# Designing a minibinder for ribosome-binding factor A

The target is ribosome-binding factor A from Flavobacteriales.

Target sequence: MDSQRQKKVSTLIKKDIGVIIDSFLRNRVFKGVLVSVTKVKTTSDLSQSKVFLSVFPSGKTTELLSFLVKNKFEIKRKFISLVRGQLRVMPEINFLIDDSLDYIEKIENVIKNGGENPIKK

Starting binder: SEEEEALAALDPRSRERVQRIADVIADEIRKQGGKLSERQIRRMARRQARALADQYQLMHPDAPPLDEEALYRGMLRILQ

Modelled complex:
């Protein structure tokens, strides 16, 4: 169960990282891609936060994730500017794909691994 | 229809966002050549409506929350 501090950090990240990612993508090659932050998990020592993304269409997932990782410094810099003083230490942000058991995960798993699901949590 | 009423009742900014989301879903339906079931399409629209309502609430904590069902039905109207 997450502490009050973990929940506060996760909420700030979900709100502001989502806005920054949406803005960042609208002015680039990803105009036809929908991205949302579905959940954020922050470690108990507040040093790392996992940012789970839902990407549509699913065929754009790898390209989008690679683009976000490449631009992580700029995204973090914009996030720090927005939250100024609300966080004592900036957690390391890691982007992950929301791998819930839905249509996207099942299709990718069947094509790549003959039915085995490598993304199960 | 119920979906027409839902779409018409949205404020202009919400209607624009709903239209954009529906256009992306429609393009994916076209690319799949009829392989997406009606249930899969509704699931896509519902997930996107929830995401839109959720983000709006985070950005505008002092405003009334958006009606997630109205967003969803507005998307369905556009997809028909």
């Amino acid at each position: 169960m997450d502490s009050q501090r973990q929940k506060k950090v996760s909420t700030l990240i979900k709100k502001d990282i989502g806005v920054i990612i949406d803005s960042f993508l609208r002015n680039r090659v990803f105009k036809g891609v929908l991205v949302s932050v579905t959940k954020v998990k922050t470690t108990s020592d507040l040093s790392q936060s996992k940012v789970f993304l839902s990407v549509f269409p699913s065929g754009k997932t790898t390209e989008l994730l690679s683009f976000l990782v490449k631009n992580k410094f700029e995204i973090k810099r914009k996030f720090i500017s927005l939250v100024r003083g609300q966080l004592r230490v900036m957690p390391e942000i890691n982007f992950l794909i929301d791998d819930s058991l839905d249509y996207i995960e099942k299709i990718e798993n069947v094509i790549k691994n003959g039915g085995e699901n490598p993304i199960k949590k | 229809s119920e979906e027409e009423e839902a779409l018409a009742a949205l404020d202009p900014r919400s209607r624009e966002r709903v239209q954009r989301i529906a256009d992306v879903i429609a393009d994916e339906i076209r690319k799949q050549g009829g392989k997406l079931s009606e249930r899969q399409i509704r699931r896509m629209a519902r997930r996107q409506a929830r995401a839109l309502a959720d983000q709006y609430q985070l950005m505008h904590p002092d405003a009334p929350p958006l009606d997630e069902e109205a967003l969803y039905r507005g998307m369905l109207r556009i997809l028909q």

Every structure and every effect on binding here is computed, not measured.

## Trial 1: I21L, E28D, L58M

Problem: Binder I21 rests on target L34, E28 on target F56 and P57, and L58 on target K14 and K15. Would I21L, E28D and L58M help or hurt?

Solution: Hurt, and badly, by prediction. The starting binder remains the incumbent, the best design so far. The variant cannot be placed reliably on the target. These swaps preserve chemical character, so side-chain shape or reach may matter, but none can be blamed individually.

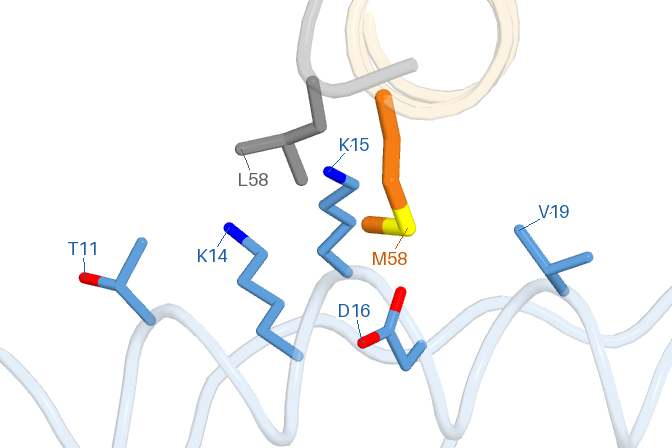
L58M overlaid on the earlier pose near target K14, K15 and V19, with the old side chain gray, the new one orange and target residues blue. Each close-up shows one of several predicted models, with close polar atoms joined by dashes; only those that persist from model to model count as bonds in the text.

## Trial 2: I25W

Problem: Binder I25, in helix 2, lies against target F56. What is the call on I25W: keep, cut or indifferent?

Solution: Cut; predicted binding worsens sharply. No dependable arrangement of the complex emerges. Tryptophan's double ring is probably too bulky for the space beside target F56.

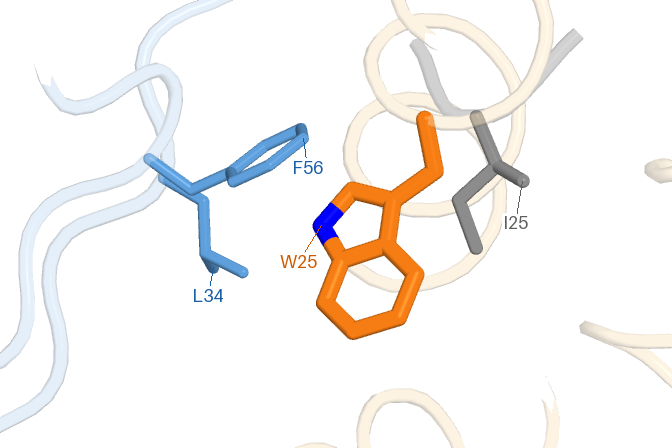
I25W beside target L34 and F56.

## Trial 3: E28D, Q40D

Problem: Binder E28 meets target F56 and P57, while Q40, in helix 3, has no steady partner. Do E28D and Q40D improve, impair or maintain binding?

Solution: They are predicted to impair it greatly, and the binder's position becomes uncertain. Aspartate keeps glutamate's charge but is one carbon shorter, so it may fall short of target F56 and P57. That would also fit trial 1, though neither trial isolates E28D.

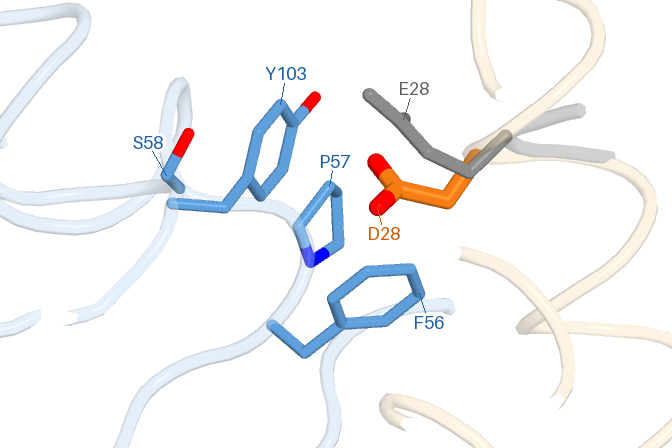
E28D overlaid on the earlier pose near target F56 and P57.

## Trial 4: R13E, D54E

Problem: Binder R13, in helix 2, makes no lasting target contact, and D54, in helix 3, forms a salt bridge with target K14. Are R13E and D54E bad news for binding?

Solution: No, good news: predicted binding rises, and this becomes the incumbent. E54 keeps the bridge, and E13 has no steady partner. Glutamate's longer reach may help, as may a more negative binder facing the target's lysines and arginines, but the contacts do not settle it.

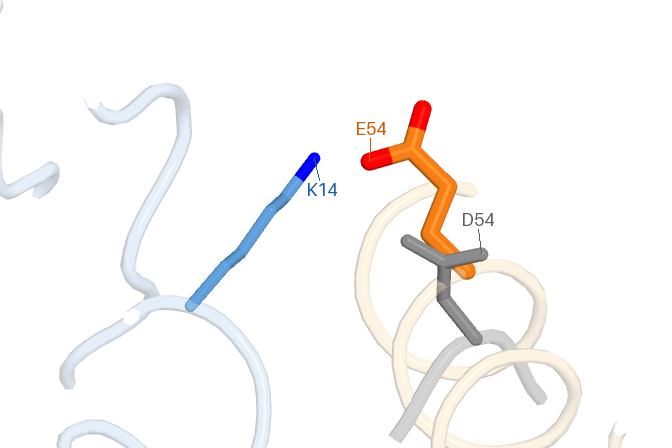
D54E beside target K14.

## Trial 5: I21K, Q48E

Problem: Binder I21 and Q48 press on target L34 from helices 2 and 3. Would I21K and Q48E help or hurt the interaction?

Solution: Hurt, by a wide predicted margin. The model finds no convincing way to seat the binder. Both swaps put a charge beside a leucine, where shedding water would probably be costly.

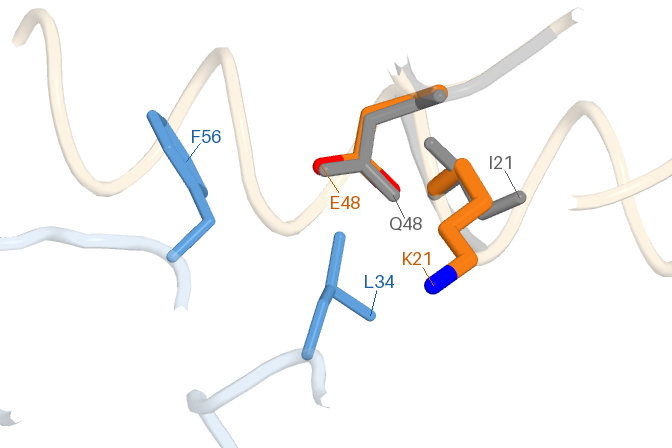
I21K and Q48E overlaid on the earlier pose near target L34 and F56.

## Trial 6: R20Q, R47F

Problem: Binder R20 lies against the like-charged target R26. Binder R47 touches target L101 and forms a salt bridge with target D102. Keep, cut or indifferent on R20Q with R47F?

Solution: Indifferent; predicted binding is about flat, so the incumbent stays. Q20 only grazes target R26, F47 rests on target S54, and binder R17 gains a salt bridge with target D22. Eased repulsion and the gained bridge may offset the lost one.

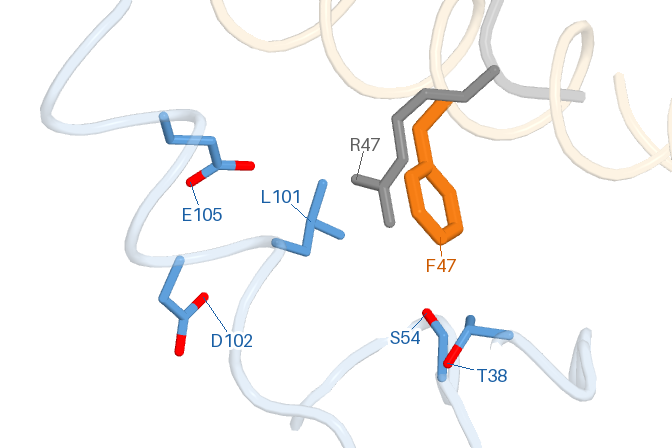
R47F among target S54, L101 and D102.

## Trial 7: M59E

Problem: Binder M59, in helix 3, sits against target K15 and V19. Does M59E improve, impair or maintain binding?

Solution: Predicted binding improves, and E59 joins the incumbent. The glutamate touches target V19 but shows no salt bridge, so direct contacts do not explain the gain. Longer-range attraction to the nearby target lysines is one possibility.

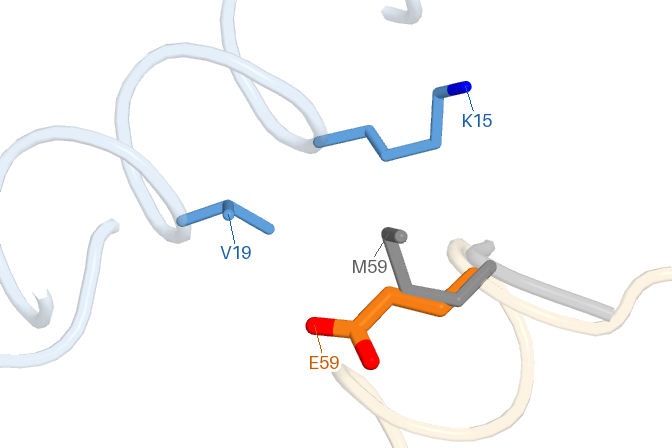
M59E beside target K15 and V19.

## Trial 8: R20Y, A49I, L52F

Problem: In the incumbent, binder R20 forms a salt bridge with target D22 but also leans on the positive target R26. Binder A49 and L52, in helix 3, have no regular target contact. Do R20Y, A49I and L52F spell trouble?

Solution: No, modelled binding rises, and all three carry forward. Y20 nestles against target L25, V33 and L34 and hydrogen-bonds to the backbone of target G32 and V33. Binder E13 gains a salt bridge with target R26, while I25 loses its packing against target F56.

Tyrosine plausibly suits this site by offering a ring to nonpolar side chains and a hydroxyl to exposed backbone. I49 and F52 still lack steady target contacts but could affect the binder's fold, so the credit belongs to the set.

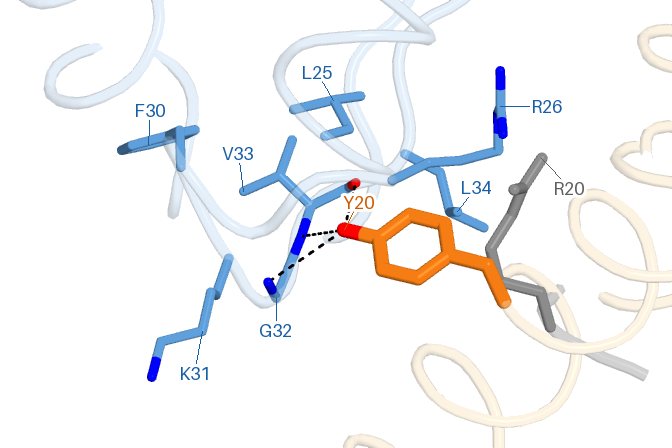
R20Y among target L25, R26, G32, V33 and L34.

## Trial 9: Q48L

Problem: Binder Q48, in helix 3, contacts target L34. Would Q48L help or hurt?

Solution: Hurt, severely, in the prediction, with no trustworthy placement of the binder. Leucine looks a natural partner for another leucine, but hydrophobicity is apparently not enough. Glutamine's shape or polar tip may matter in a way its contact does not reveal.

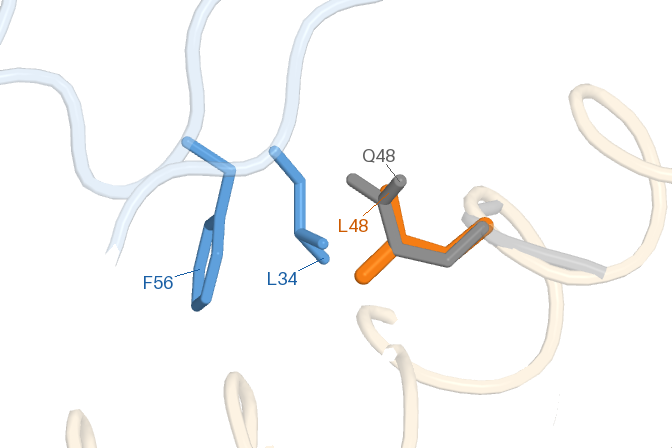
Q48L overlaid on the earlier pose near target L34 and F56.

## Trial 10: R43Y, R47P

Problem: In binder helix 3, R43 has no steady partner and R47 touches target L101. What is the call on R43Y and R47P: keep, cut or indifferent?

Solution: Cut; computed binding worsens. Neither new residue holds a target contact. Proline gives up the touch on target L101 and, lacking a backbone amide hydrogen, may also distort the helix, though its effect is not isolated.

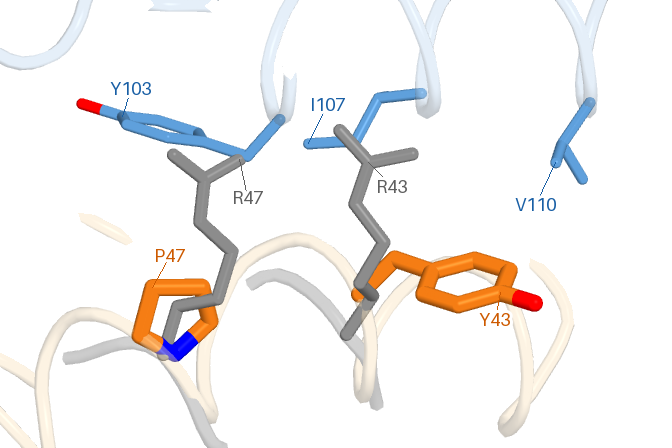
R43Y and R47P near target Y103, I107 and V110, with the old binder overlaid on the new pose.

## Trial 11: Y20S, I21W, L58D

Problem: Binder Y20 touches target L25, V33 and L34 and bonds to the adjoining loop backbone. I21 also meets target L34, and L58 lies along target K14 and K15. Do Y20S, I21W and L58D improve, impair or maintain binding?

Solution: They are expected to impair it heavily, leaving no reliable complex to inspect. Serine lacks tyrosine's ring and reach, tryptophan may crowd target L34, and aspartate offers little surface to the lysines' carbon chains. Any of these could contribute.

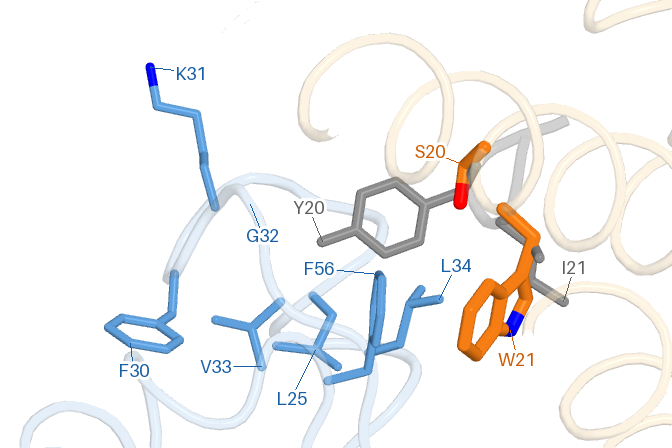
Y20S and I21W overlaid on the earlier pose near target L25, V33, L34 and F56.

## Trial 12: R47Y, L58Q, E59D

Problem: Along binder helix 3, R47 meets target L101, L58 meets target K14 and K15, and E59 now meets target K15 and V19. Frankly, are R47Y, L58Q and E59D bad news?

Solution: Yes, predicted binding suffers. Y47 hydrogen-bonds to target S54 and touches target S100, and binder I25 regains target F56. However, Q58 and D59 only brush the target, and binder Q55 loses its hydrogen bond to the backbone of target K15. Loosening this end of the helix seems to outweigh the gains.

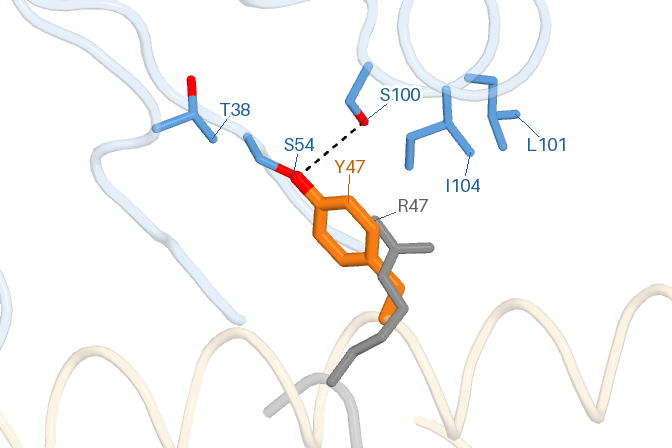
R47Y among target S54, S100 and L101.

## Trial 13: R17L, R47L

Problem: Binder R17, in helix 2, forms a salt bridge with target D22 and lies against the like-charged target R26. Binder R47 touches target L101. Would R17L and R47L help or hurt?

Solution: Neither, really, by prediction, and the incumbent stands. L17 contacts target D22, L25 and R26, while L47 has no steady partner. Target R28 picks up salt bridges from binder E16 and D23 and a contact from Y20, which may compensate for what the arginines supplied.

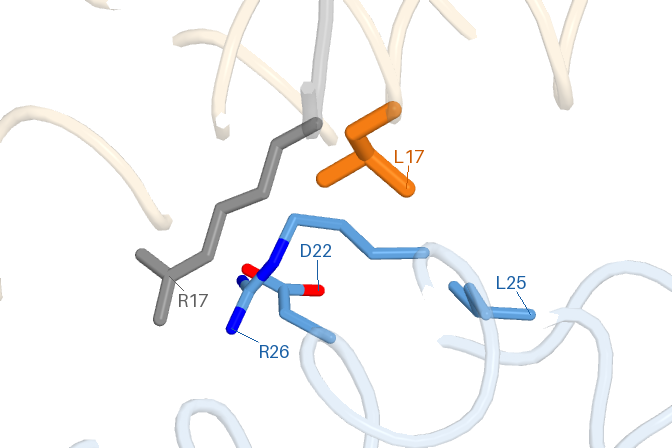
R17L beside target D22, L25 and R26.

## Trial 14: E13D, Q48G, E59D

Problem: Binder E13 forms a salt bridge with target R26, Q48 touches target L34, and E59 touches target K15 and V19. Keep, cut or indifferent on E13D, Q48G and E59D?

Solution: Cut; expected binding falls steeply, and the binder's placement is unresolved. All three swaps shorten or remove a contacting side chain, and glycine may also loosen helix 3. Losing Q48 is a reasonable suspect, given trial 9.

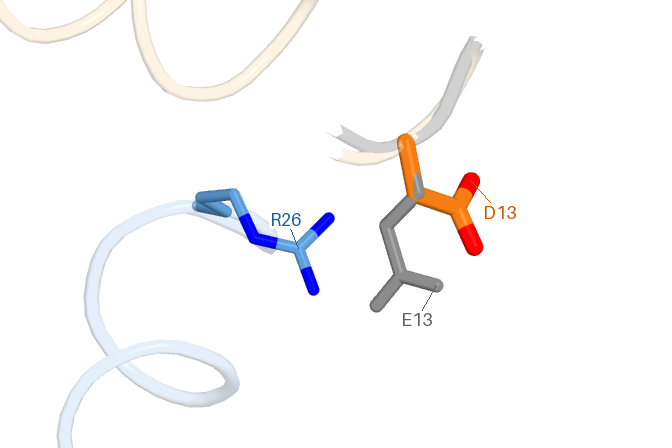
E13D overlaid on the earlier pose near target R26.

## Trial 15: Y20W, Q48F, E59V

Problem: Binder Y20 hydrogen-bonds to the backbone of target G32 and V33, Q48 meets target L34, and E59 meets target K15 and V19. Do Y20W, Q48F and E59V improve, impair or maintain binding?

Solution: They are predicted to impair it greatly. W20 touches target R26 and L34 without the backbone bonds, F48 touches target L34 and F56, and V59 retains only target K15. Binder R43 gains a salt bridge with target E108. The new contacts apparently cannot replace the hydroxyl, amide and charge given up together.

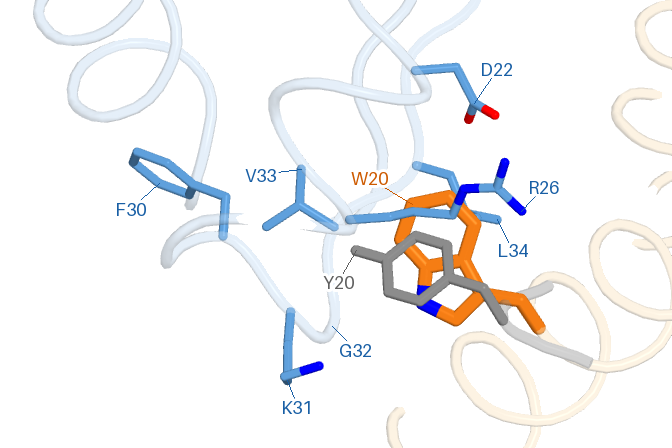
Y20W among target R26, G32, V33 and L34.

## Trial 16: I25L, K35R, R43F

Problem: Binder I25 now only skims target L34 and F56. Neither K35, in a binder loop, nor R43, in helix 3, has a steady partner. Are I25L, K35R and R43F bad news for binding?

Solution: No, predicted binding rises, and all three enter the incumbent. L25 settles against target L34 and F56, F43 lies on target I104 and E105, and R35 stays unengaged. Binder R47 regains its salt bridge with target D102, while V24 loses target F56. Leucine's different branching may fit better, and phenylalanine may extend the interface along a target helix, but their shares cannot be separated.

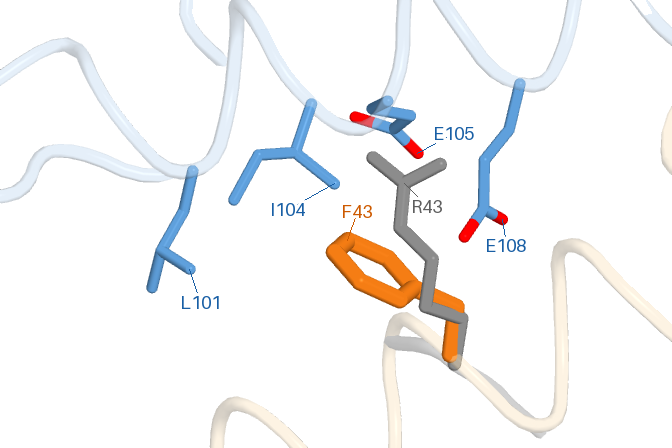
R43F near target I104, E105 and E108, with the old binder overlaid on the new pose.

## Trial 17: Q48I, E54Q, Q55V

Problem: Binder Q48 contacts target L34, and E54 now just grazes target K14. Binder Q55 touches target G18 and hydrogen-bonds to the backbone of target K15. Would Q48I, E54Q and Q55V help or hurt?

Solution: Hurt, with a large predicted loss and no credible bound arrangement. Valine's side chain cannot make the hydrogen bond, and E54Q removes a charge near target K14. Isoleucine and valine also branch close to the backbone, which helices tend to disfavor. Losing Q48 might be enough by itself.

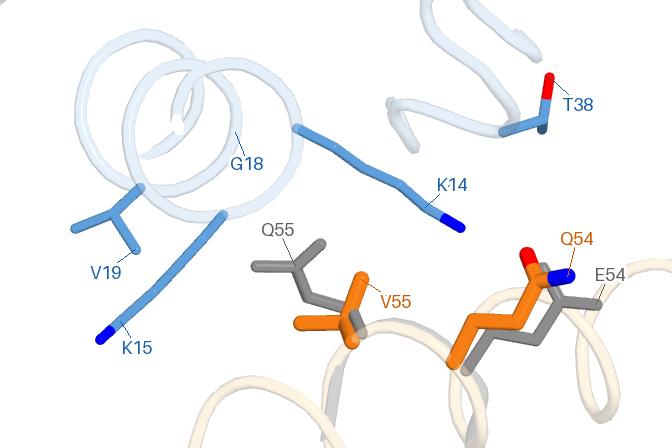
Q55V and E54Q near target K14, K15 and G18.

## What the target wants

The best design comes from trial 16 and is predicted to bind far better than the start, with a confidently modelled interface. It carries R13E, R20Y, I25L, K35R, R43F, A49I, L52F, D54E and M59E.

Final binder: SEEEEALAALDPESRERVQYIADVLADEIRKQGGRLSERQIRFMARRQIRAFAEQYQLEHPDAPPLDEEALYRGMLRILQ

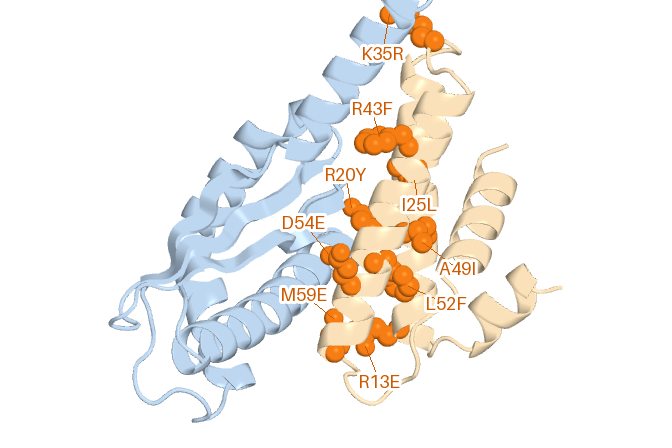
The whole final complex, with the target pale blue, the binder pale orange and side chains that differ from the start as orange spheres.

The predictions favor a closely fitted center around target L34 and F56, made of moderately sized nonpolar side chains at binder positions 21, 24, 25 and 44. Beside these they favor glutamate at 28, reaching target F56 and P57, and glutamine at 48. Every variant replacing Q48 fares far worse, although only Q48L tests it alone. At binder position 20, tyrosine combines packing with hydrogen bonds to the backbone of target G32 and V33.

Around this center, the favored binder pairs E13 and E16 with target R26, R17 with target D22, R39 with target E108, and R47 with target D102. The arginines at 17 and 47 appear replaceable, since swapping both for leucine changes little. Binder F43 covers target I104 and E105. Near target K14 and K15, the predictions favor glutamine at 55 for its backbone bond, leucine at 58 for packing, and glutamates at 54 and 59.

They disfavor tryptophan at binder position 25 and leucine at 48. On the weaker evidence of combined swaps, they also disfavor charges against target L34, proline or glycine within helix 3, and shortening the contacting glutamates to aspartate.